Student: The target is a single-stranded DNA-binding protein from Propionibacteriales: MDARVTISGNVGGPVELFTTPTGKSRAVFRLACTPRFQRQGSWTDDQTIWMRITCWRNLADNVAESVNKGDPLIVTGKLRSAVWDDDDGHHQRLEIDADIVGHDLKRGVAVFRRVARTDDPEDADSAEQDPQELAGEPDALAAV

The starting nanobody is: EVQLVESGGGLVQAGGSLRLSCVASGITDGLYRMAWYRQPPGNERDWVATILRKYITYADSVKGRFTVSRDNAKNTLYLQMNSLEPEDTATYYCWDKFRNIWGQGTLVTVSS

Predicted complex (target, then binder):
């Protein structure tokens, strides 16, 4: 049973891109959610919630190309616990394995470019068939 | 139509250097998501290096010896190969990952 979550916030640092020995991508970034509340007629920031986001394969490539520090994002995915031991002791961290990453368009505009489907062997188990031509192809209108 | 043409392969002695070129035609928006792969004789195609906008990554077997670069004004991707070893013998391919287009390859043979 998966714990699924949706979170929004701002990218708090550069997207880091890693490549597996077979050439598949993993992208990692931190998302900052800073709640605000009104106190005595003034808005005040609450403590920032930092969340580590991991993206894989095609999503990782797209995120690395599209997402910059400061960008407002919405992320959906699986919440998981990363646990490890080292010389400093036992550690635990909550992370999100992202399914979907998008720009929060309440705060700006984005330019979309459709990426061609690859026949990467590692993607075969999760690959979608493209049984028809891509409808509504993005064109110059998206760039205005 | 978009086409990729590799060149610069040939026969070289171990320890030598070669620079491969991948020229892209029909591209107007630059080379943002490209990769080098290689296929040793009788083997499967292996990943060599990726350039994705500002990120450059390498397979462990070539790290420190191979360098990827690009010249978007010439629509050309380069692979500089130094300290070549016989195990680097392969047909080298460039791949436009964004458009899913492969070049035809260029043969590199490294002799002992």
């Amino acid at each position: 049973m998966d714990a699924r979550v949706t979170i929004s916030g701002n990218v708090g640092g550069p997207v880091e891109l890693f490549t597996t020995p077979t050439g598949k991508s993993r992208a990692v970034f931190r998302l900052a959610c800073t709640p605000r509340f009104q106190r005595q007629g003034s808005w005040t920031d609450d403590q920032t919630i930092w969340m580590r986001i991991t993206c894989w394969r095609n999503l990782a490539d797209n995120v690395a190309e599209s997402v910059n520090k400061g960008d407002p994002l919405i992320v959906t995915g699986k919440l998981r616990s990363a646990v490890w031991d080292d010389d400093d002791g036992h550690h635990q961290r909550l992370e999100i394995d992202a399914d979907i990453v998008g720009h929060d368009l309440k705060r700006g505009v984005a330019v979309f470019r459709r990426v061609a489907r690859t026949d990467d062997p590692e993607d075969a188990d999760s690959a979608e068939q493209d049984p028809q031509e891509l409808a509504g192809e993005p064109d110059a209108l998206a760039a205005v | 139509e978009v086409q990729l043409v590799e060149s610069g392969g040939g026969l070289v002695q171990a320890g030598g250097s070669l620079r491969l070129s991948c020229v892209a035609s029909g591209i107007t928006d630059g080379l943002y998501r490209m990769a080098w792969y290689r296929q040793p004789p009788g083997n499967e195609r292996d990943w060599v290096a990726t350039i994705l906008r500002k990120y450059i990554t390498y397979a462990d077997s070539v790290k420190g010896r191979f360098t990827v670069s690009r010249d978007n004004a010439k629509n050309t991707l380069y692979l500089q190969m130094n300290s070549l070893e016989p195990e680097d013998t392969a047909t080298y391919y460039c791949w436009d990952k964004f458009r899913n287009i492969w070049g035809q390859g260029t043969l590199v043979t490294v002799s002992s």

Tutor: Every structure and binding outcome here comes from prediction, not measurement.

Student: Numbering each chain sequentially, what does the first trial, L52→H/F98→Q in the binder, do?

Tutor: L52 in CDR2 rests against target helix residues D61, A64 and E65. F98 in CDR3 lies on the target's R113 and V115, with a backbone hydrogen bond to A116. The pair is predicted to diminish binding. No reliable pose emerges, and neither mutation can be blamed alone.

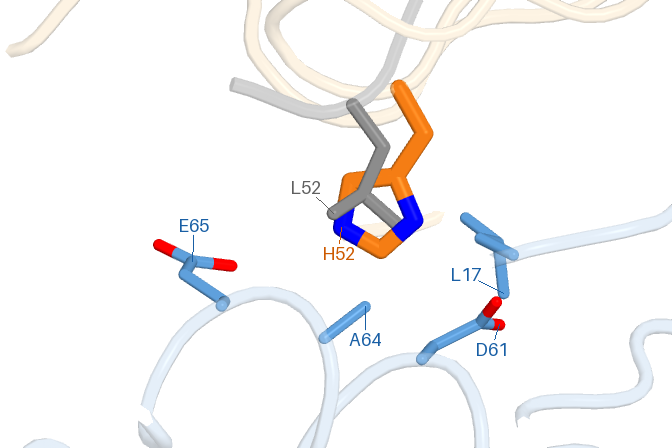
L52→H near target D61, A64 and E65, with the old side chain gray, the new one orange and target residues blue. Only one of the repeated predictions is pictured each time, with dashes for its possible hydrogen bonds; the text follows the consensus of the predictions, so the two can differ.

Student: What about L52→I/T57→S?

Tutor: L52 meets that helix, while T57, also in CDR2, touches and hydrogen-bonds to target T19. This is predicted to boost binding, and both mutations carry forward. I52 contacts target L17, D61 and E65, S57 keeps the hydrogen bond, and binder R53 gains bonds to target N68 and the A64 backbone. The loop may sit more snugly.

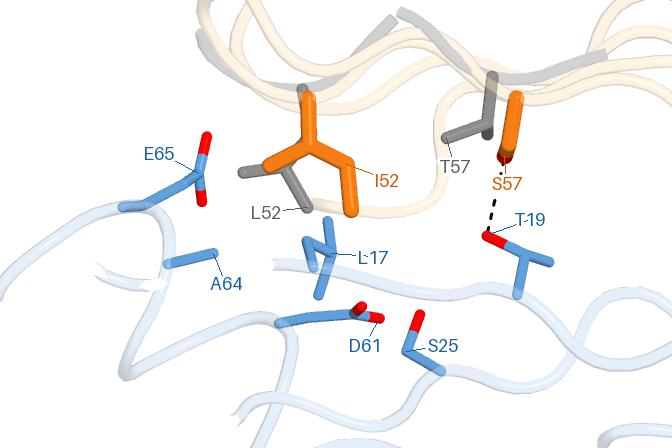
L52→I/T57→S beside target L17, T19, D61 and E65.

Student: And F98→S alone?

Tutor: Removing the ring that covers target R113 and V115 is predicted to diminish binding. The pose is uncertain, but the lost packing may go uncompensated in this design.

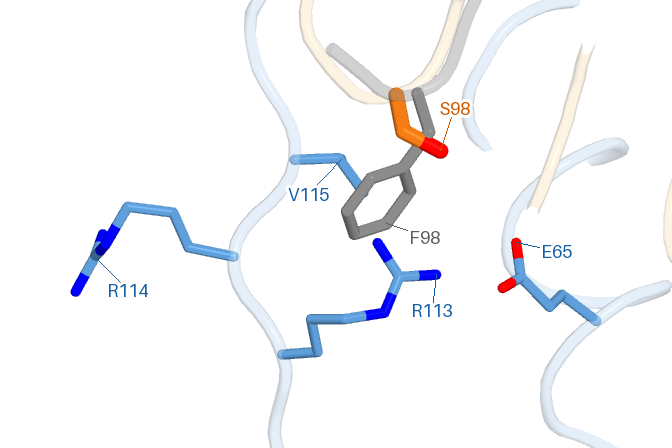
F98→S beside target R113 and V115.

Student: How does N100→D fare?

Tutor: N100 in CDR3 hydrogen-bonds to the target's R117 backbone and touches R117 and T118. Aspartate is predicted to diminish binding. Without a dependable pose, I can only suggest that the amide's hydrogen-bond donor is missed.

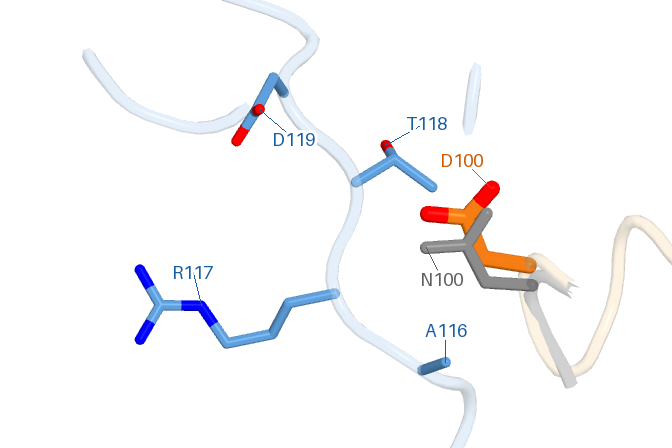
N100→D beside target R117 and T118.

Student: What happens with I52→N/F98→W?

Tutor: I52 touches target L17, D61 and E65, and F98 covers target R113 and V115. Together the mutations are predicted to diminish binding greatly, leaving no trustworthy pose. A polar group at 52 or a bulkier ring at 98 could disturb packing.

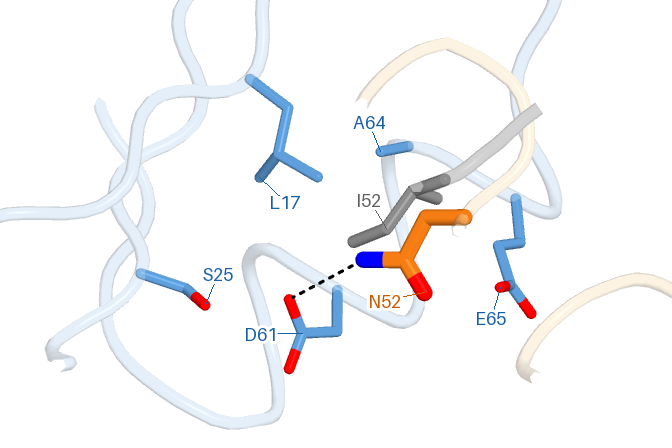
I52→N among target L17, D61, A64 and E65.

Student: Suppose the mutation is I52→M?

Tutor: Replacing isoleucine against target L17, D61 and E65 leaves predicted binding about the same, so I52 stays. Methionine reaches those same residues. Binder R53 loses its bonds to target A64 and N68, while binder K54 bonds to N68 and binder R33 leans on target E65, perhaps compensating.

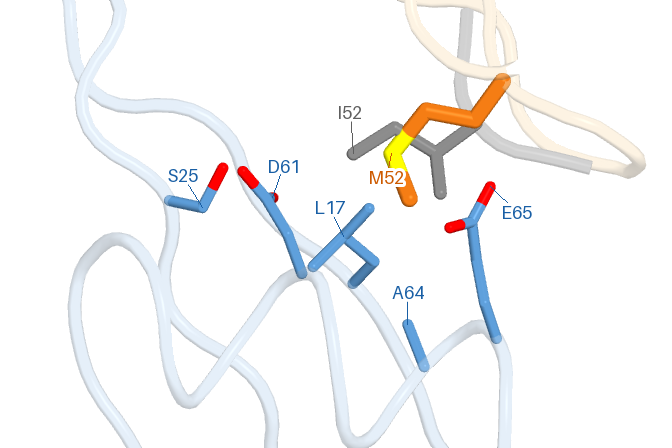
I52→M among target L17, D61 and E65.

Student: What of Y32→E/K97→N?

Tutor: Y32 in CDR1 touches and hydrogen-bonds to target R113, and K97 in CDR3 forms a salt bridge with target D61. This trial is predicted to diminish binding sharply. Its pose is unresolved, but removing a positive charge and adding a negative one probably suits the acidic helix poorly.

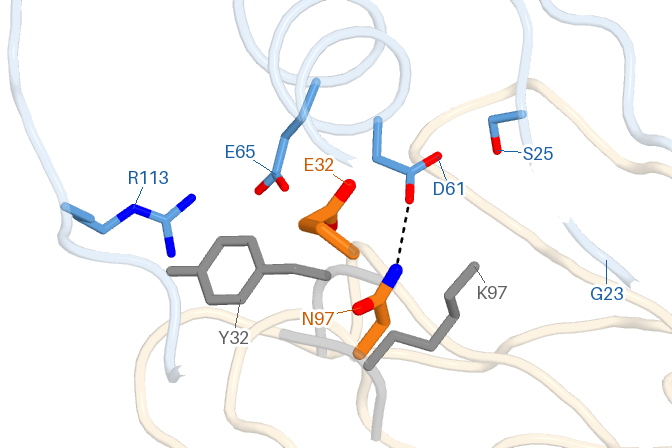
Y32→E/K97→N near target D61, E65 and R113.

Student: And R33→Y?

Tutor: R33 in CDR1 touches the target's D61, hydrogen-bonds to N62 and forms a salt bridge with E65. Tyrosine is predicted to diminish binding. The binder cannot be placed reliably; a rigid ring may struggle to reproduce those polar contacts.

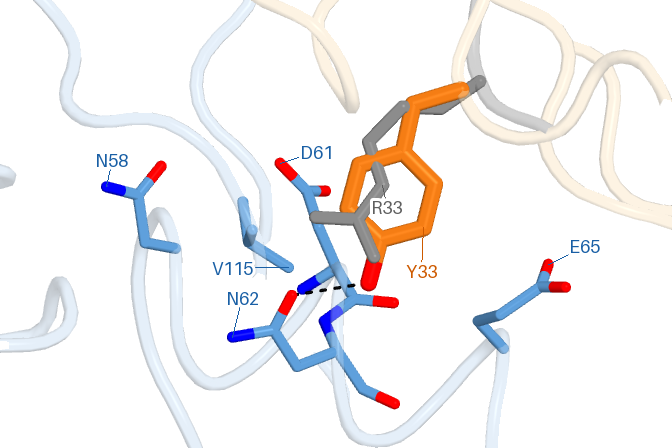
R33→Y facing target D61, N62 and E65.

Student: What does R53→N/N100→W do?

Tutor: R53 in CDR2 lies along target E65 and bonds to N68 and the A64 backbone, while binder N100 holds the target's R117 backbone. The combination is predicted to diminish binding severely, with no clear pose. Shorter reach at 53 or crowding at 100 could be responsible.

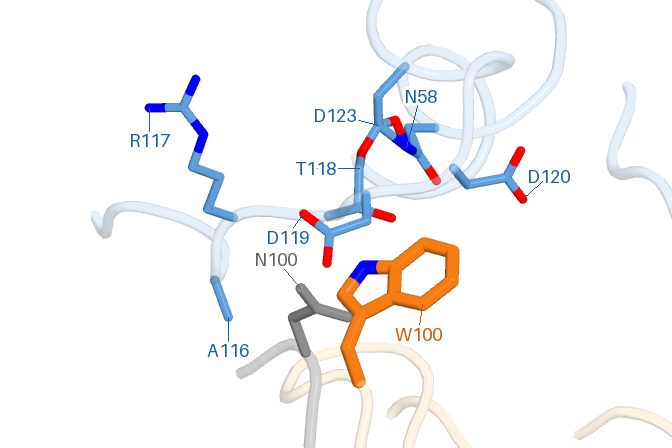
N100→W near target A116, R117 and T118.

Student: How about N100→R by itself?

Tutor: Replacing the asparagine beside target R117 and T118 is predicted to diminish binding greatly. There are no reliable contacts to inspect, but since both charges fare worse, a compact neutral amide may fit best.

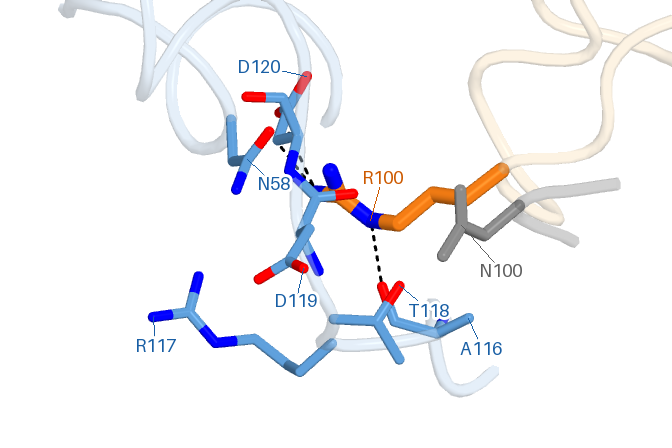
N100→R near target R117 and T118.

Student: What comes of R33→Q/F98→S?

Tutor: R33 engages target D61, N62 and E65, and F98 covers target R113 and V115. The pair is predicted to boost binding greatly and joins the best design so far. Q33 touches D61 and hydrogen-bonds to N62 and E65, and S98 keeps the backbone bond to target A116. Binder K97 gains a bond to target N58 and contact with T118, although binder D29 loses its salt bridge to R113 and I52 leaves target L17.

Since F98→S alone is unfavorable, glutamine makes the difference when serine is present, perhaps by letting the loops settle differently. Whether serine helps alongside glutamine is unknown.

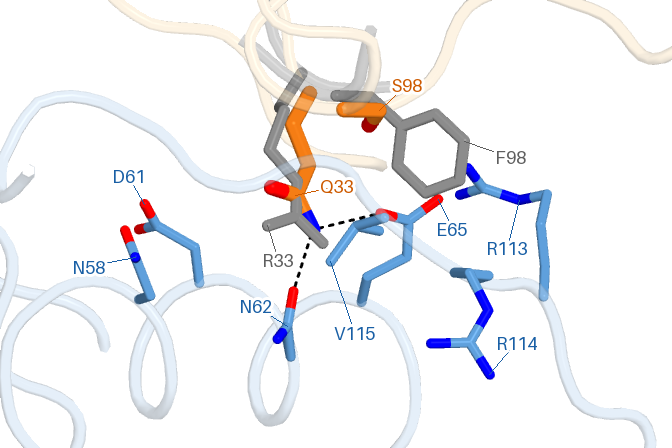
R33→Q/F98→S near target D61, N62, E65, R113 and V115.

Student: What about I52→G?

Tutor: I52 now sits against target D61, A64 and E65. Deleting its side chain is predicted to diminish binding sharply. No pose is convincing, but glycine probably leaves a gap and loosens the loop.

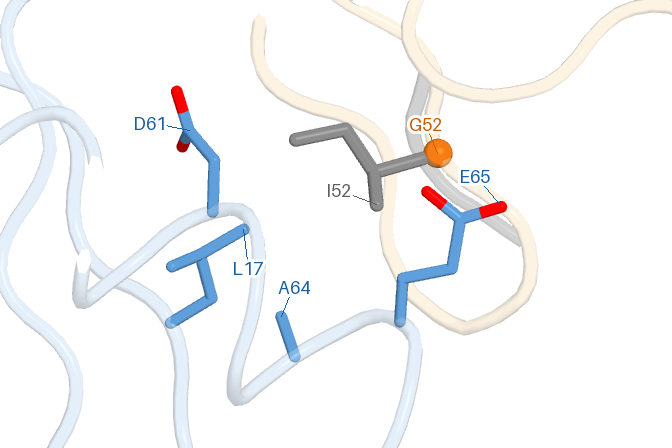
I52→G, laid onto the earlier design's pose, near target D61, A64 and E65.

Student: And Y32→H?

Tutor: Y32 at this stage touches target E65 and R113 without hydrogen bonds. Histidine is predicted to boost binding and is kept. It retains both contacts and hydrogen-bonds to each, plausibly because its ring nitrogens can donate to glutamate and accept from arginine.

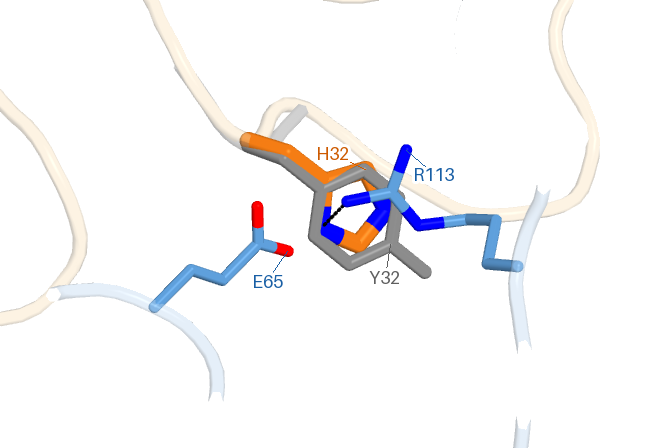
Y32→H beside target E65 and R113.

Student: How does K54→R/Y55→L turn out?

Tutor: In CDR2, K54 has no persistent target contact, whereas Y55 nestles against target V15, L17 and A64 and bonds to the V15 backbone. These mutations are predicted to diminish binding greatly. R54 also finds no lasting partner, L55 keeps only L17 and A64, and binder R53 loses its A64 bond. Losing V15 seems the likelier cause.

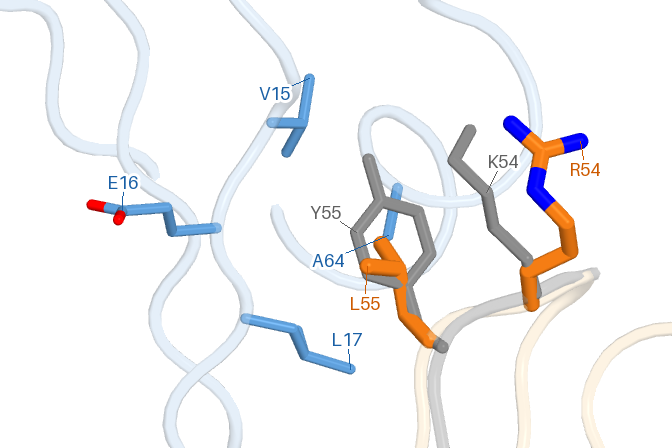
K54→R/Y55→L near target V15, L17 and A64.

Student: What happens with R53→W/S57→N?

Tutor: R53 bonds to target N68 and the backbone of A64 and E65, and S57 bonds to target T19. Changing both is predicted to diminish binding severely. The pose is undetermined, though either replacement might break those hydrogen bonds.

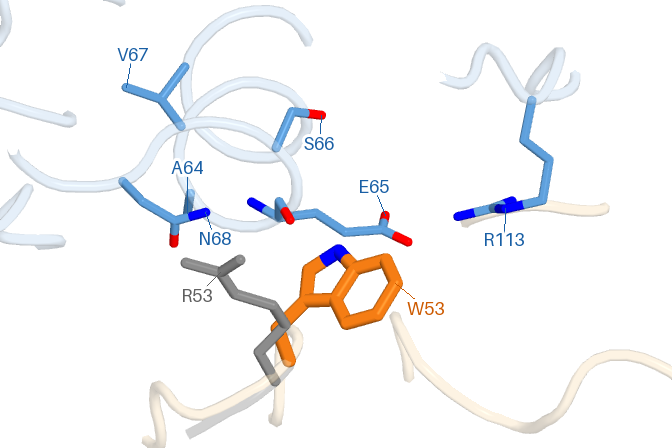
R53→W, laid onto the earlier design's pose, near target A64, E65 and N68.

Student: And Y55→L alone?

Tutor: Giving up the tyrosine against target V15, L17 and A64 is predicted to diminish binding greatly, even with K54 intact. The pose shifts, V15 contact disappears and binder R53 loses its A64 bond, though binder I52 regains L17. Leucine lacks both the reach and the hydroxyl that probably secure V15.

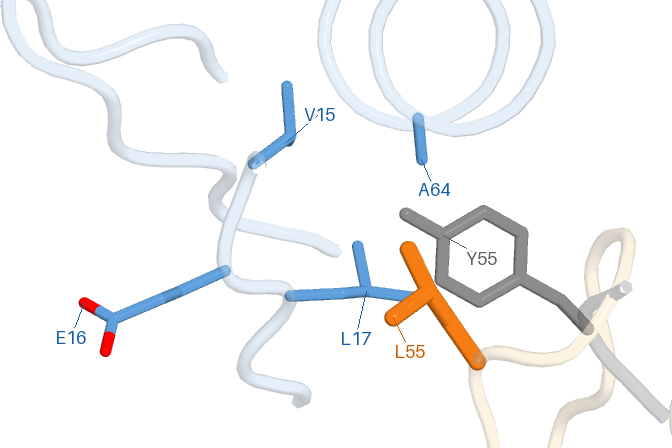
Y55→L beside target V15, L17 and A64.

Student: What does Q33→K/Y55→I do?

Tutor: Q33 bonds to target N62 and E65, and Y55 to the target's V15 backbone. This pair is predicted to diminish binding sharply and yields no credible pose. Losing tyrosine might suffice, so lysine's own effect is unclear.

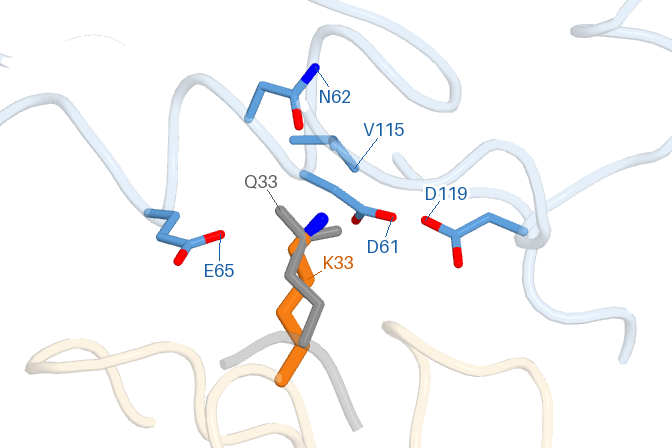
Q33→K facing target D61, N62 and E65.

Student: How about I52→L?

Tutor: I52 contacts target D61, A64 and E65. Restoring leucine is predicted to diminish binding greatly. The binder shifts and L52 touches only D61. Binder H32 and Q33 lose packing against E65 and D61 respectively, and binder R53 loses its A64 bond. Since methionine is tolerated earlier, leucine's particular branching may be the problem in this setting.

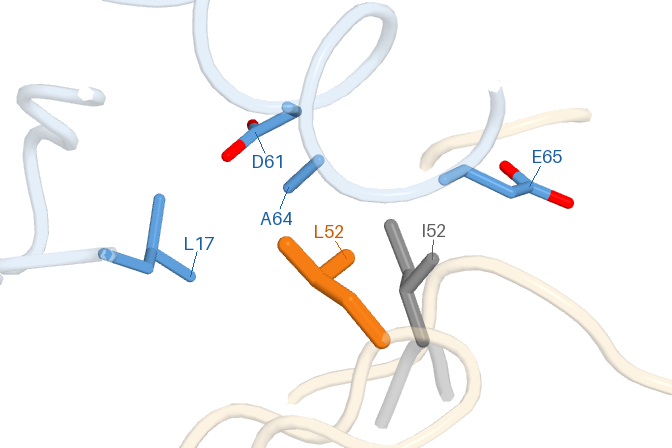
I52→L near target D61, A64 and E65.

Student: Which design is best overall?

Tutor: It carries Y32→H/R33→Q/L52→I/T57→S/F98→S, a set predicted to boost binding greatly over the start, with moderate confidence in the modelled interface: EVQLVESGGGLVQAGGSLRLSCVASGITDGLHQMAWYRQPPGNERDWVATIIRKYISYADSVKGRFTVSRDNAKNTLYLQMNSLEPEDTATYYCWDKSRNIWGQGTLVTVSS

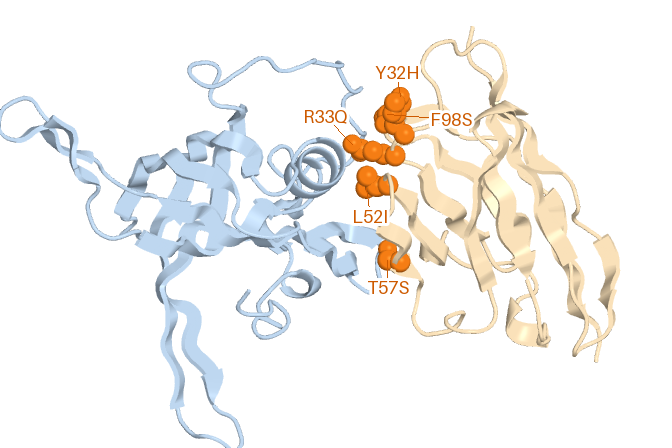
The final complex, with the target pale blue, the binder pale orange and side chains that differ from the start as orange spheres.

Student: What does this target want from a binder?

Tutor: The predictions favor hydrogen bonding and close packing around the target helix from N58 to E65. On the binder, that means histidine at 32, glutamine at 33 alongside serine at 98, and a suitably shaped hydrophobic residue such as isoleucine at 52. Binder R53 reaches the helix backbone and K97 pairs with target D61, though neither is mutated alone.

On one flank, binder Y55 supplies a ring and a hydrogen bond at target V15, while binder S57 and framework W47 meet target T19. On the other, binder W95, the S98 backbone and the N100 amide hold target A116 to T118.

The predictions argue against glycine or leucine at binder position 52, leucine at 55, tyrosine at 33 and either charge at 100. They also favor judging mutations in context, since serine at 98 is a setback alone yet belongs to the best design.